# Interface mutations in a minibinder against a polyketide cyclase/dehydrase

The target was a polyketide cyclase/dehydrase from Actinomycetes.

Target sequence: MMLTVDRAVDAPPAAVWGLLVDLDAWPKWGPTIRGARLDEPHTELALGATGVVQTSLLVPVPFVVTDFEPGRRWAWEVAGIPATRHWVDPIGDGARVGMAAPWWAAPYLTVCATALRRIDAMLTGAR

Starting binder sequence: DLEATLSAFRKLKAGDGNITPKEAESYMKFQADVVTKILSGDDDFYDDIKNPELKEAAAALAAMQ

Here is the predicted structure of the unmutated complex.
């Protein structure tokens, strides 16, 4: 059972997707993320891609991408444990971006909601 | 509760969905504490964790975005 939050964003779905899959953007919208990198040979997020993610604890934590549909959604496991899911859907001329966490990670939904607000601000806040 | 938190962590890594109410409560409280401390800039707590498995759990919970 997954718990979800979502947000309508007045920006093209492709722009939202770009932020979701650009590891250099993760620290900008992910409140707990300080950095991430992919293991070779991957240069972009893809099904089965592995890498490490880092928080302010400065300890690299391994991840693997477990679900990936280009332009639409992806999900991962972090340290071998199912983590969050991410998606974007077109809605009119804009987008609906969402995130989900497992039920036993309900406190993490606050972090997810903050991430969605930041994504919105990054794409629409200059207007 | 250390034992309940570690039991939950082990079950999650094993794909075991039989987490008890006590284990779930303990694990979610630990997660909330970790997240709150990271977002407030208190990262000293991590170096103070002596149990290696609990240390691994804290890092995983912090990074699961």
């Amino acid at each position: 059972m997954m718990l979800t939050v979502d947000r309508a964003v007045d920006a093209p779905p492709a722009a939202v997707w770009g932020l979701l899959v650009d590891l250099d953007a993760w620290p900008k919208w992910g409140p707990t993320i300080r950095g991430a990198r992919l293991d070779e040979p991957h240069t972009e997020l893809a099904l089965g891609a592995t890498g490490v993610v880092q928080t302010s604890l400065l300890v690299p934590v391994p991840f693997v991408v477990t679900d990936f549909e280009p332009g639409r959604r992806w999900a991962w496991e972090v340290a071998g444990i199912p983590a969050t899911r991410h998606w974007v859907d077109p809605i009119g001329d804009g987008a609906r971006v969402g995130m989900a966490a497992p039920w036993w990670a309900a406190p993490y939904l606050t972090v997810c909601a903050t991430a969605l607000r930041r994504i919105d601000a990054m794409l629409t806040g200059a207007r | 509760d250390l034992e309940a938190t570690l039991s939950a962590f082990r079950k999650l890594k094993a794909g075991d969905g039989n987490i008890t109410p006590k284990e779930a409560e303990s694990y979610m409280k630990f997660q909330a504490d970790v997240v709150t401390k990271i977002l407030s800039g208190d990262d000293d707590f991590y170096d103070d964790i002596k149990n290696p498995e609990l240390k691994e759990a804290a890092a995983a919970l912090a990074a699961m975005q």

All structures and effects on binding described here came from computational prediction, not from laboratory measurement.

## Helix 2 and the binder's C-terminal end

The first design changed Q to M at position 31, A to Y at position 60 and Q to V at position 65, and ranked worse than the starting binder, which remained the incumbent. M31 traded target Y108 for W104 and P107, while Y60 settled against target V78 and I81 and hydrogen-bonded to the P82 backbone. The shorter V65 gained target V111 but no longer reached W29 and G30, a loss that may have outweighed the new contacts.

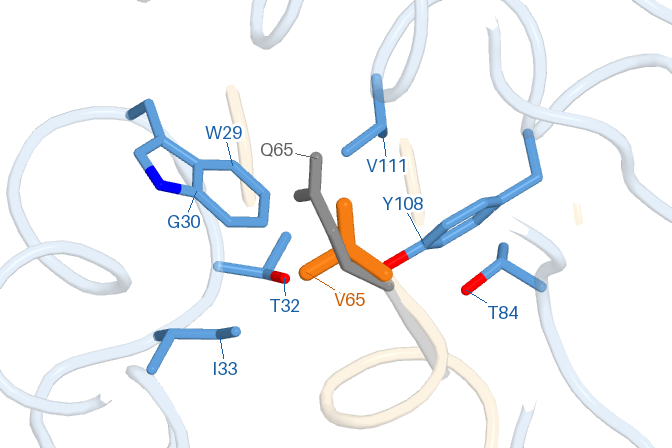
Q to V at position 65, with the old side chain in gray, the new one in orange and target residues including W29, I33 and Y108 in blue. Only one of the repeated predictions is pictured each time, with dashes for its possible hydrogen bonds; the discussion ignores those that don't recur across predictions.

Changing A to G at position 32, M to V at position 64 and Q to I at position 65 was predicted to impair binding. G32 only grazed target P107, and glycine tends to destabilize helices. M64 had lain among target A83, W104, A105 and Y108 and paired its backbone with that of T84. V64 still touched T84 and Y108 but lost the pairing, suggesting that a short, branched side chain fitted this site poorly.

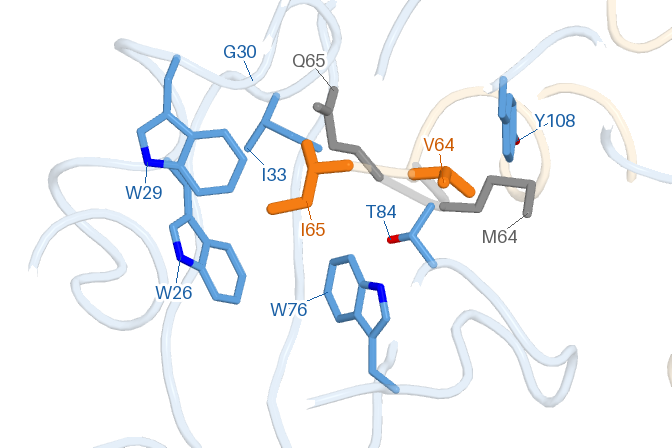
Q to I at position 65 and M to V at position 64, near target W29, I33, T84 and Y108.

With M to I at position 28, D to L at position 43 and A to V at position 60, the ranking was essentially unchanged and the incumbent stayed. I28 retained target W104 and P107, position 43 remained peripheral, and V60 reached target I81. Small gains may have been offset by losses, including the hydrogen bond from the binder's A62 backbone to target Y108.

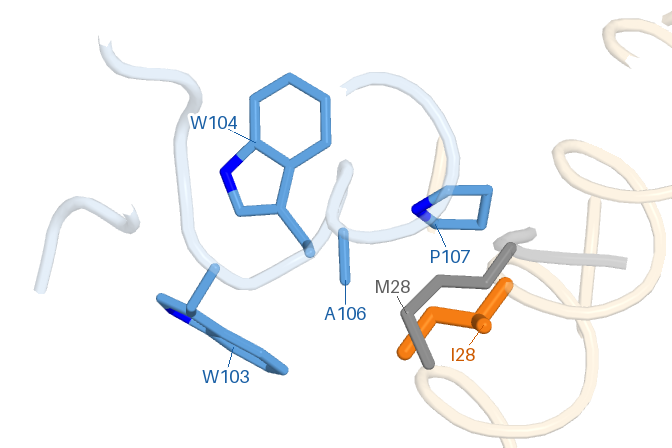
M to I at position 28, beside target W103, W104 and P107.

A design combining L to M at position 12 with A to P at position 32 ranked far worse. Binder L12 had rested on target I81 and W104, and A32 on P107, but the mutant could not be placed reliably, leaving no new contacts to compare. Proline lacks the backbone NH that a helix needs, so disruption of helix 2 was a plausible cause, although neither mutation was tested alone.

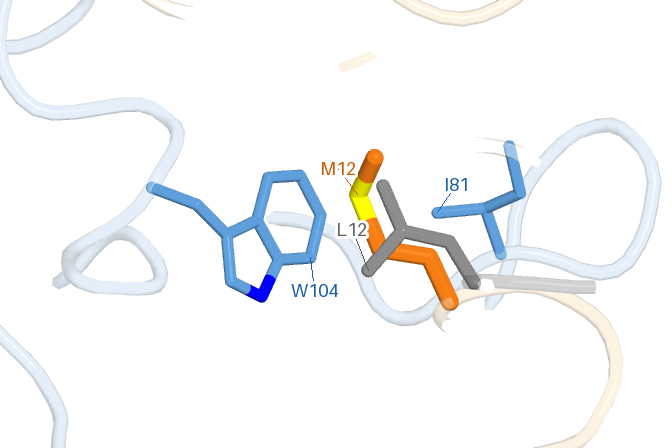
L to M at position 12, with target I81 and W104.

## The hydrophobic surface around target I81 and W104

After I to F at position 19, Q to V at position 31 and L to I at position 61, the modelled interface improved greatly, and this design became the incumbent. In a binder loop where I19 had made no stable contact, F19 lay against target W103 and W104. V31 placed a compact nonpolar group on target A105 and P107, and I61 engaged target Y108, which leucine had only brushed. Better burial of this aromatic surface probably helped, though the credit could not be divided among the mutations.

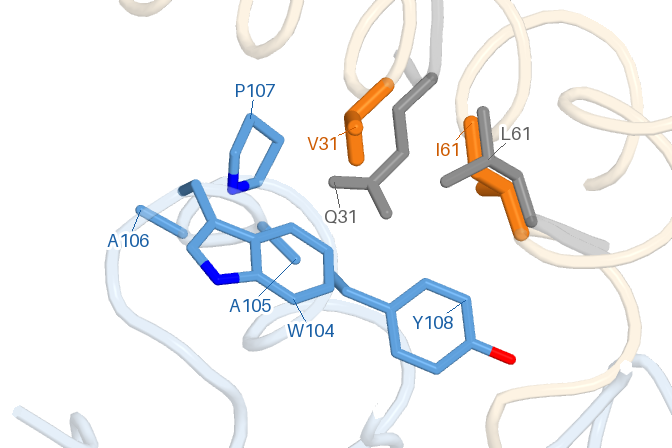
Q to V at position 31 and L to I at position 61, near target A105, P107 and Y108.

On that background, M to I at position 28 and A to V at position 60 ranked better, and both were carried forward. M28 had by then contacted only target W104, whereas I28 spanned W103, W104 and P107. V60 again reached target I81. The same pair had brought no gain earlier, so either its benefit depended on the new background or the accompanying mutation at position 43 had masked it.

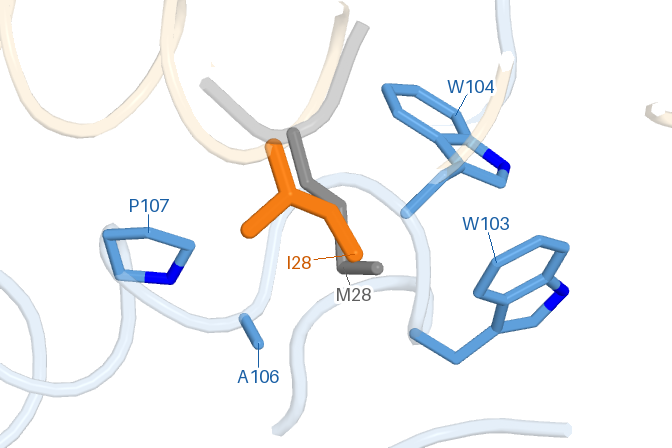
M to I at position 28, alongside target W103, W104, A106 and P107.

Mutating V to F at both positions 31 and 60 made the modelled interface deteriorate. Both rings reached target W104, with F31 adding Y108 and F60 adding V78. However, binder V35, I61 and A63 lost their packing against target V111, Y108 and V78, respectively. The larger side chains apparently gained contact at their neighbours' expense.

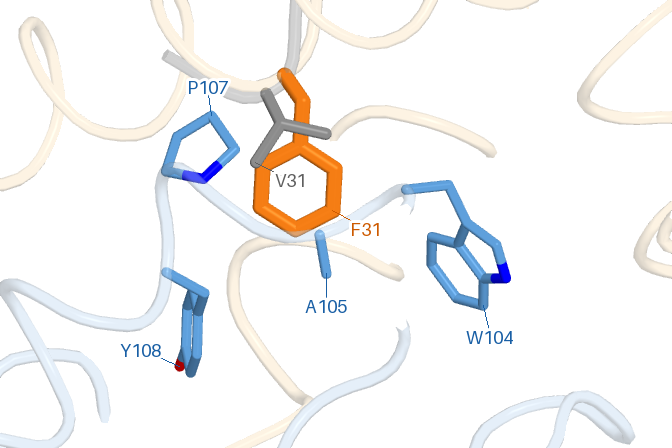
V to F at position 31, with target W104, A105, P107 and Y108.

L to G at position 12, together with I to F at position 61, was predicted to impair binding severely. Without a side chain, position 12 gave up its hold on target I81 and W104, and helix 1 may also have become less stable. The F61 side chain lay against target W104 instead of Y108, while binder M64 lost its contact with target A105 and a hydrogen bond to W76.

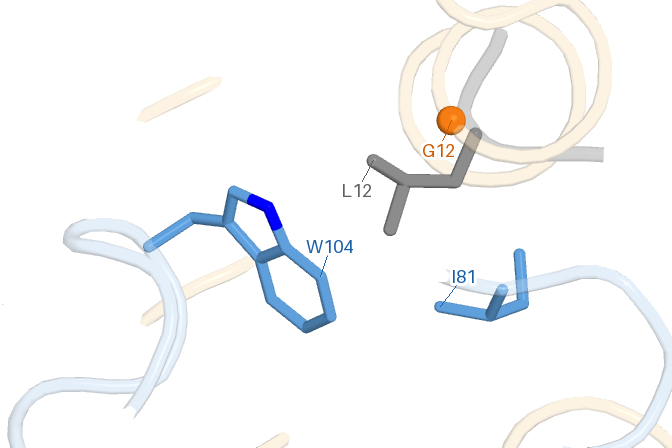
L to G at position 12, next to target I81 and W104.

The design carrying F to R at position 19 and A to V at position 63 ranked far worse. The charged, flexible R19 scarcely met target W103 and W104, probably leaving exposed what phenylalanine had covered. V63 spread onto target V53, Q54 and T55, but binder F45 and A62 lost target L57, and binder V60 lost I81, consistent with a shift of helix 4.

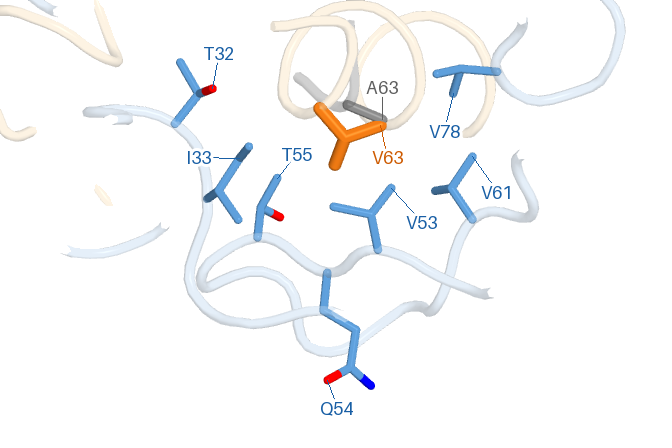
A to V at position 63, among target V53, Q54, T55 and V61.

F to L at position 19 and V to I at position 60 left predicted binding about the same, and neither was kept. L19 held target W103 but not W104. I60 added target A79 to its I81 contact, while binder L12 lost I81. Both positions therefore seemed to tolerate a moderate change between hydrophobic side chains, unless the effects cancelled.

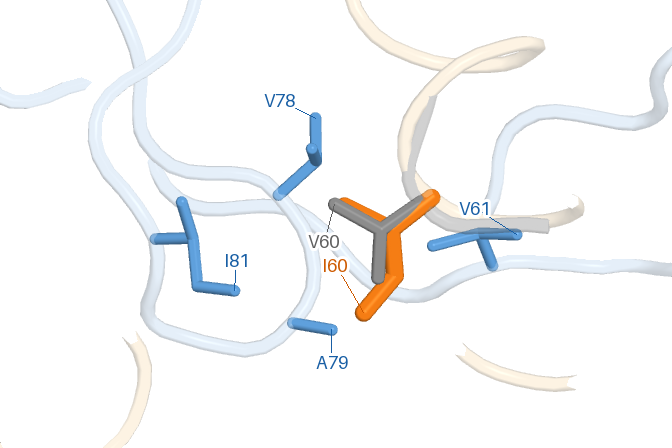
V to I at position 60, near target V78, A79 and I81.

## The pocket at target W29 and the surface around T55

The modelled interface deteriorated sharply with L to W at position 12, F to M at position 19 and Q to L at position 65. W12 extended to target P82 and P102, but M19 made no lasting target contact and binder M64 lost target W104. L65 gave up a hydrogen bond to target T32 while adding V111, C112 and A115. Disturbance around W104 could have hidden any benefit at position 65.

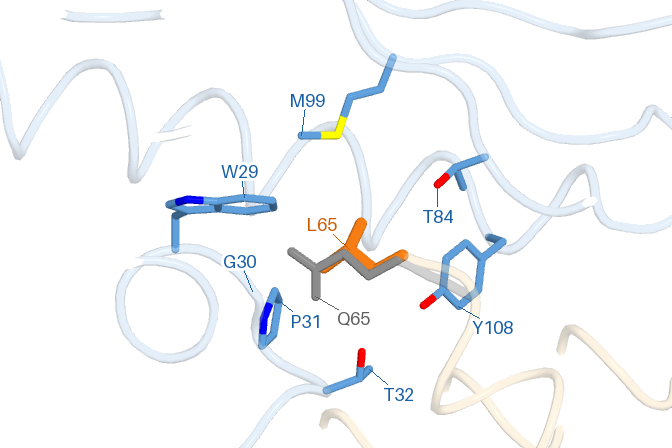
Q to L at position 65, with target W29, G30, T32 and Y108.

I to Y at position 38 and A to I at position 63 ranked worse than the incumbent. Y38 formed hydrogen bonds with target T32 and S56, and I63 added target V53, Q54 and T55. Meanwhile, binder F45, I61 and A62 lost packing against target L57, Y108 and T55, respectively. As with valine, enlarging position 63 coincided with losses nearby, suggesting limited room there.

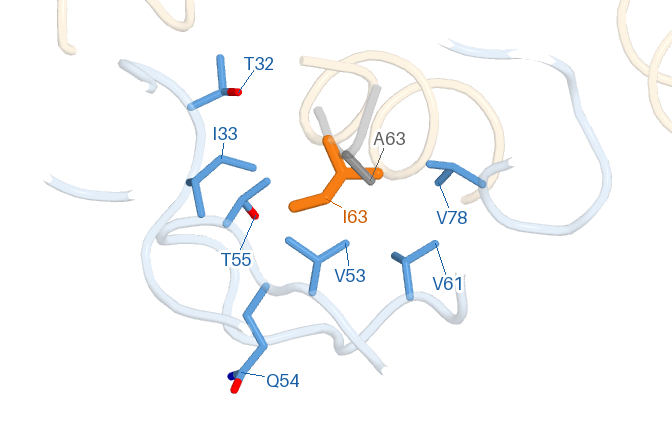
A to I at position 63, beside target V53, T55, V61 and V78.

Introducing D to W at position 43 and Q to Y at position 65 was predicted to impair binding. W43 lay on target T32, S56 and L57, where aspartate had made little contact. Y65 added target P31 and V111 but lost the hydrogen bond to T32. Binder V60 and A63 parted from target I81 and V78, respectively, so accommodating the rings may have displaced helix 4.

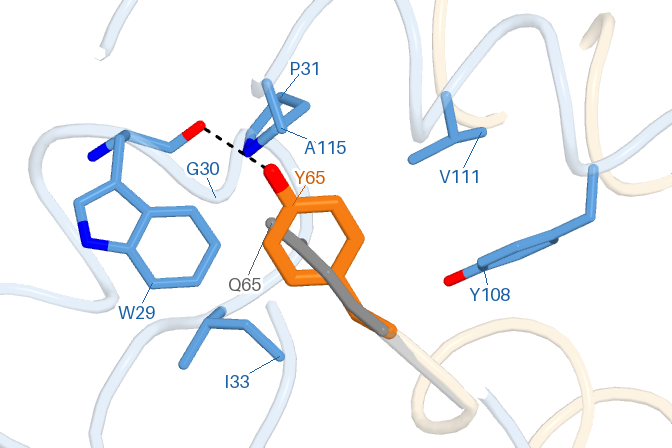
Q to Y at position 65, among target W29, P31, Y108 and V111.

A to T at position 62 with Q to L at position 65 was predicted to improve binding, and this design became the incumbent. T62 kept target T55 and L57, added packing against T32 and formed a backbone hydrogen bond to Y108. L65 preserved glutamine's packing and backbone hydrogen bonds while extending to target V111, C112 and A115. Leucine appeared to suit this largely nonpolar pocket, which implicated its partner mutations in the earlier decline, although its effect was not separated from that of T62.

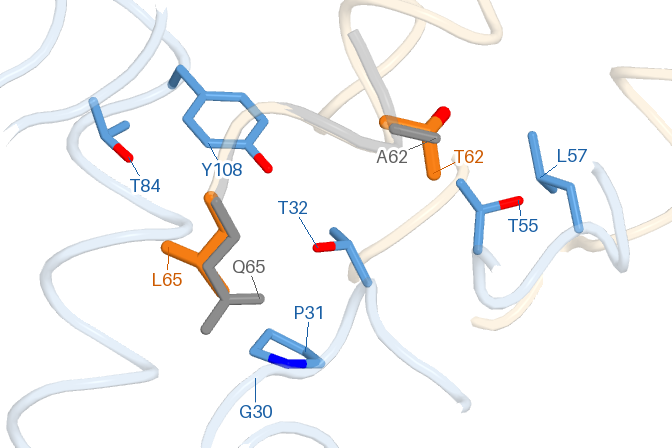
Q to L at position 65 and A to T at position 62, near target T32, T55, L57 and Y108.

The next design, L to W at position 12 plus L to V at position 65, ranked far worse. W12 touched the same target residues as leucine, whereas V65 fell short of target W29, G30, C112 and A115. Binder M64 also lost its backbone pairing with target T84. Both mutations had previously appeared in lower-ranking designs, and either could have contributed.

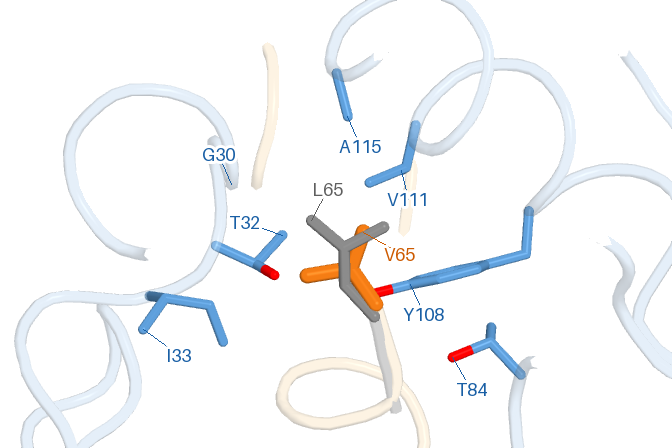
L to V at position 65, with target I33, Y108, V111 and A115.

With V to I at position 35, A to T at position 59 and L to Q at position 65, the modelled interface deteriorated. I35 kept valine's partners and T59 gained target V59, while binder L39 lost target V111. Q65 recovered its hydrogen bond to target T32 but relinquished V111, C112 and A115, consistent with nonpolar packing being worth more here than that polar contact.

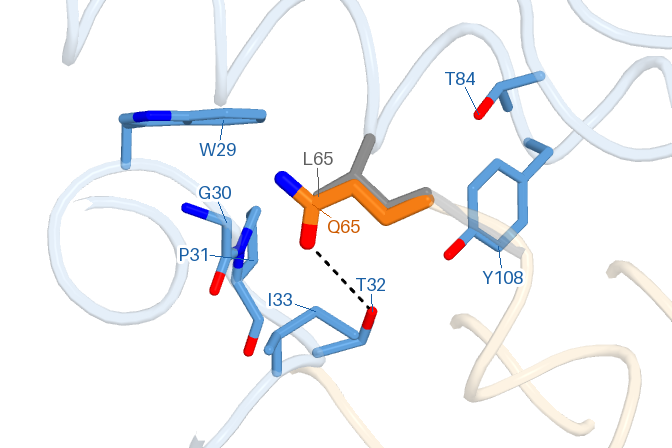
L to Q at position 65, beside target W29, G30, T32 and Y108.

## The interface as a whole

The best design ranked far better than the start and had a confidently predicted interface. It carried I to F at position 19, M to I at 28, Q to V at 31, A to V at 60, L to I at 61, A to T at 62 and Q to L at 65.

Final binder sequence: DLEATLSAFRKLKAGDGNFTPKEAESYIKFVADVVTKILSGDDDFYDDIKNPELKEAAAVITAML

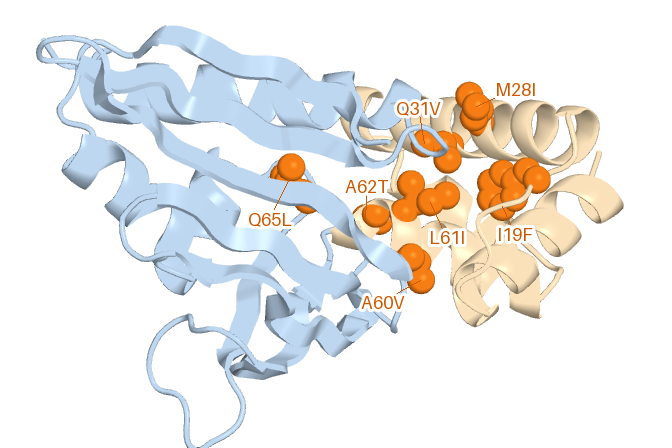
The final complex, with the target in pale blue, the binder in pale orange and side chains that differ from the start as orange spheres.

Because mutations were always made in groups, preferences at single positions remained inferences. The predictions favored hydrophobic coverage of the target's W103 to Y108 stretch, using binder F19 (or possibly leucine) and the compact I28, V31 and I61, with L12 and a medium aliphatic residue at position 60 against target I81. At the binder's C-terminal end, they favored threonine at 62, a small alanine at 63, methionine at 64 with its backbone paired to target T84, and leucine at 65 spanning the pocket from target W29 to A115.

The predictions disfavored designs with glycine or proline in the contacting helices, tryptophan at binder position 12, arginine or methionine at 19, larger residues at 63, or valine at 64 or 65. Designs with aromatic rings at 31, 38, 43, 60, 61 or 65 also ranked worse, often despite new contacts. Overall, the modelled target preferred nonpolar side chains just large enough to fill each site without displacing their neighbours.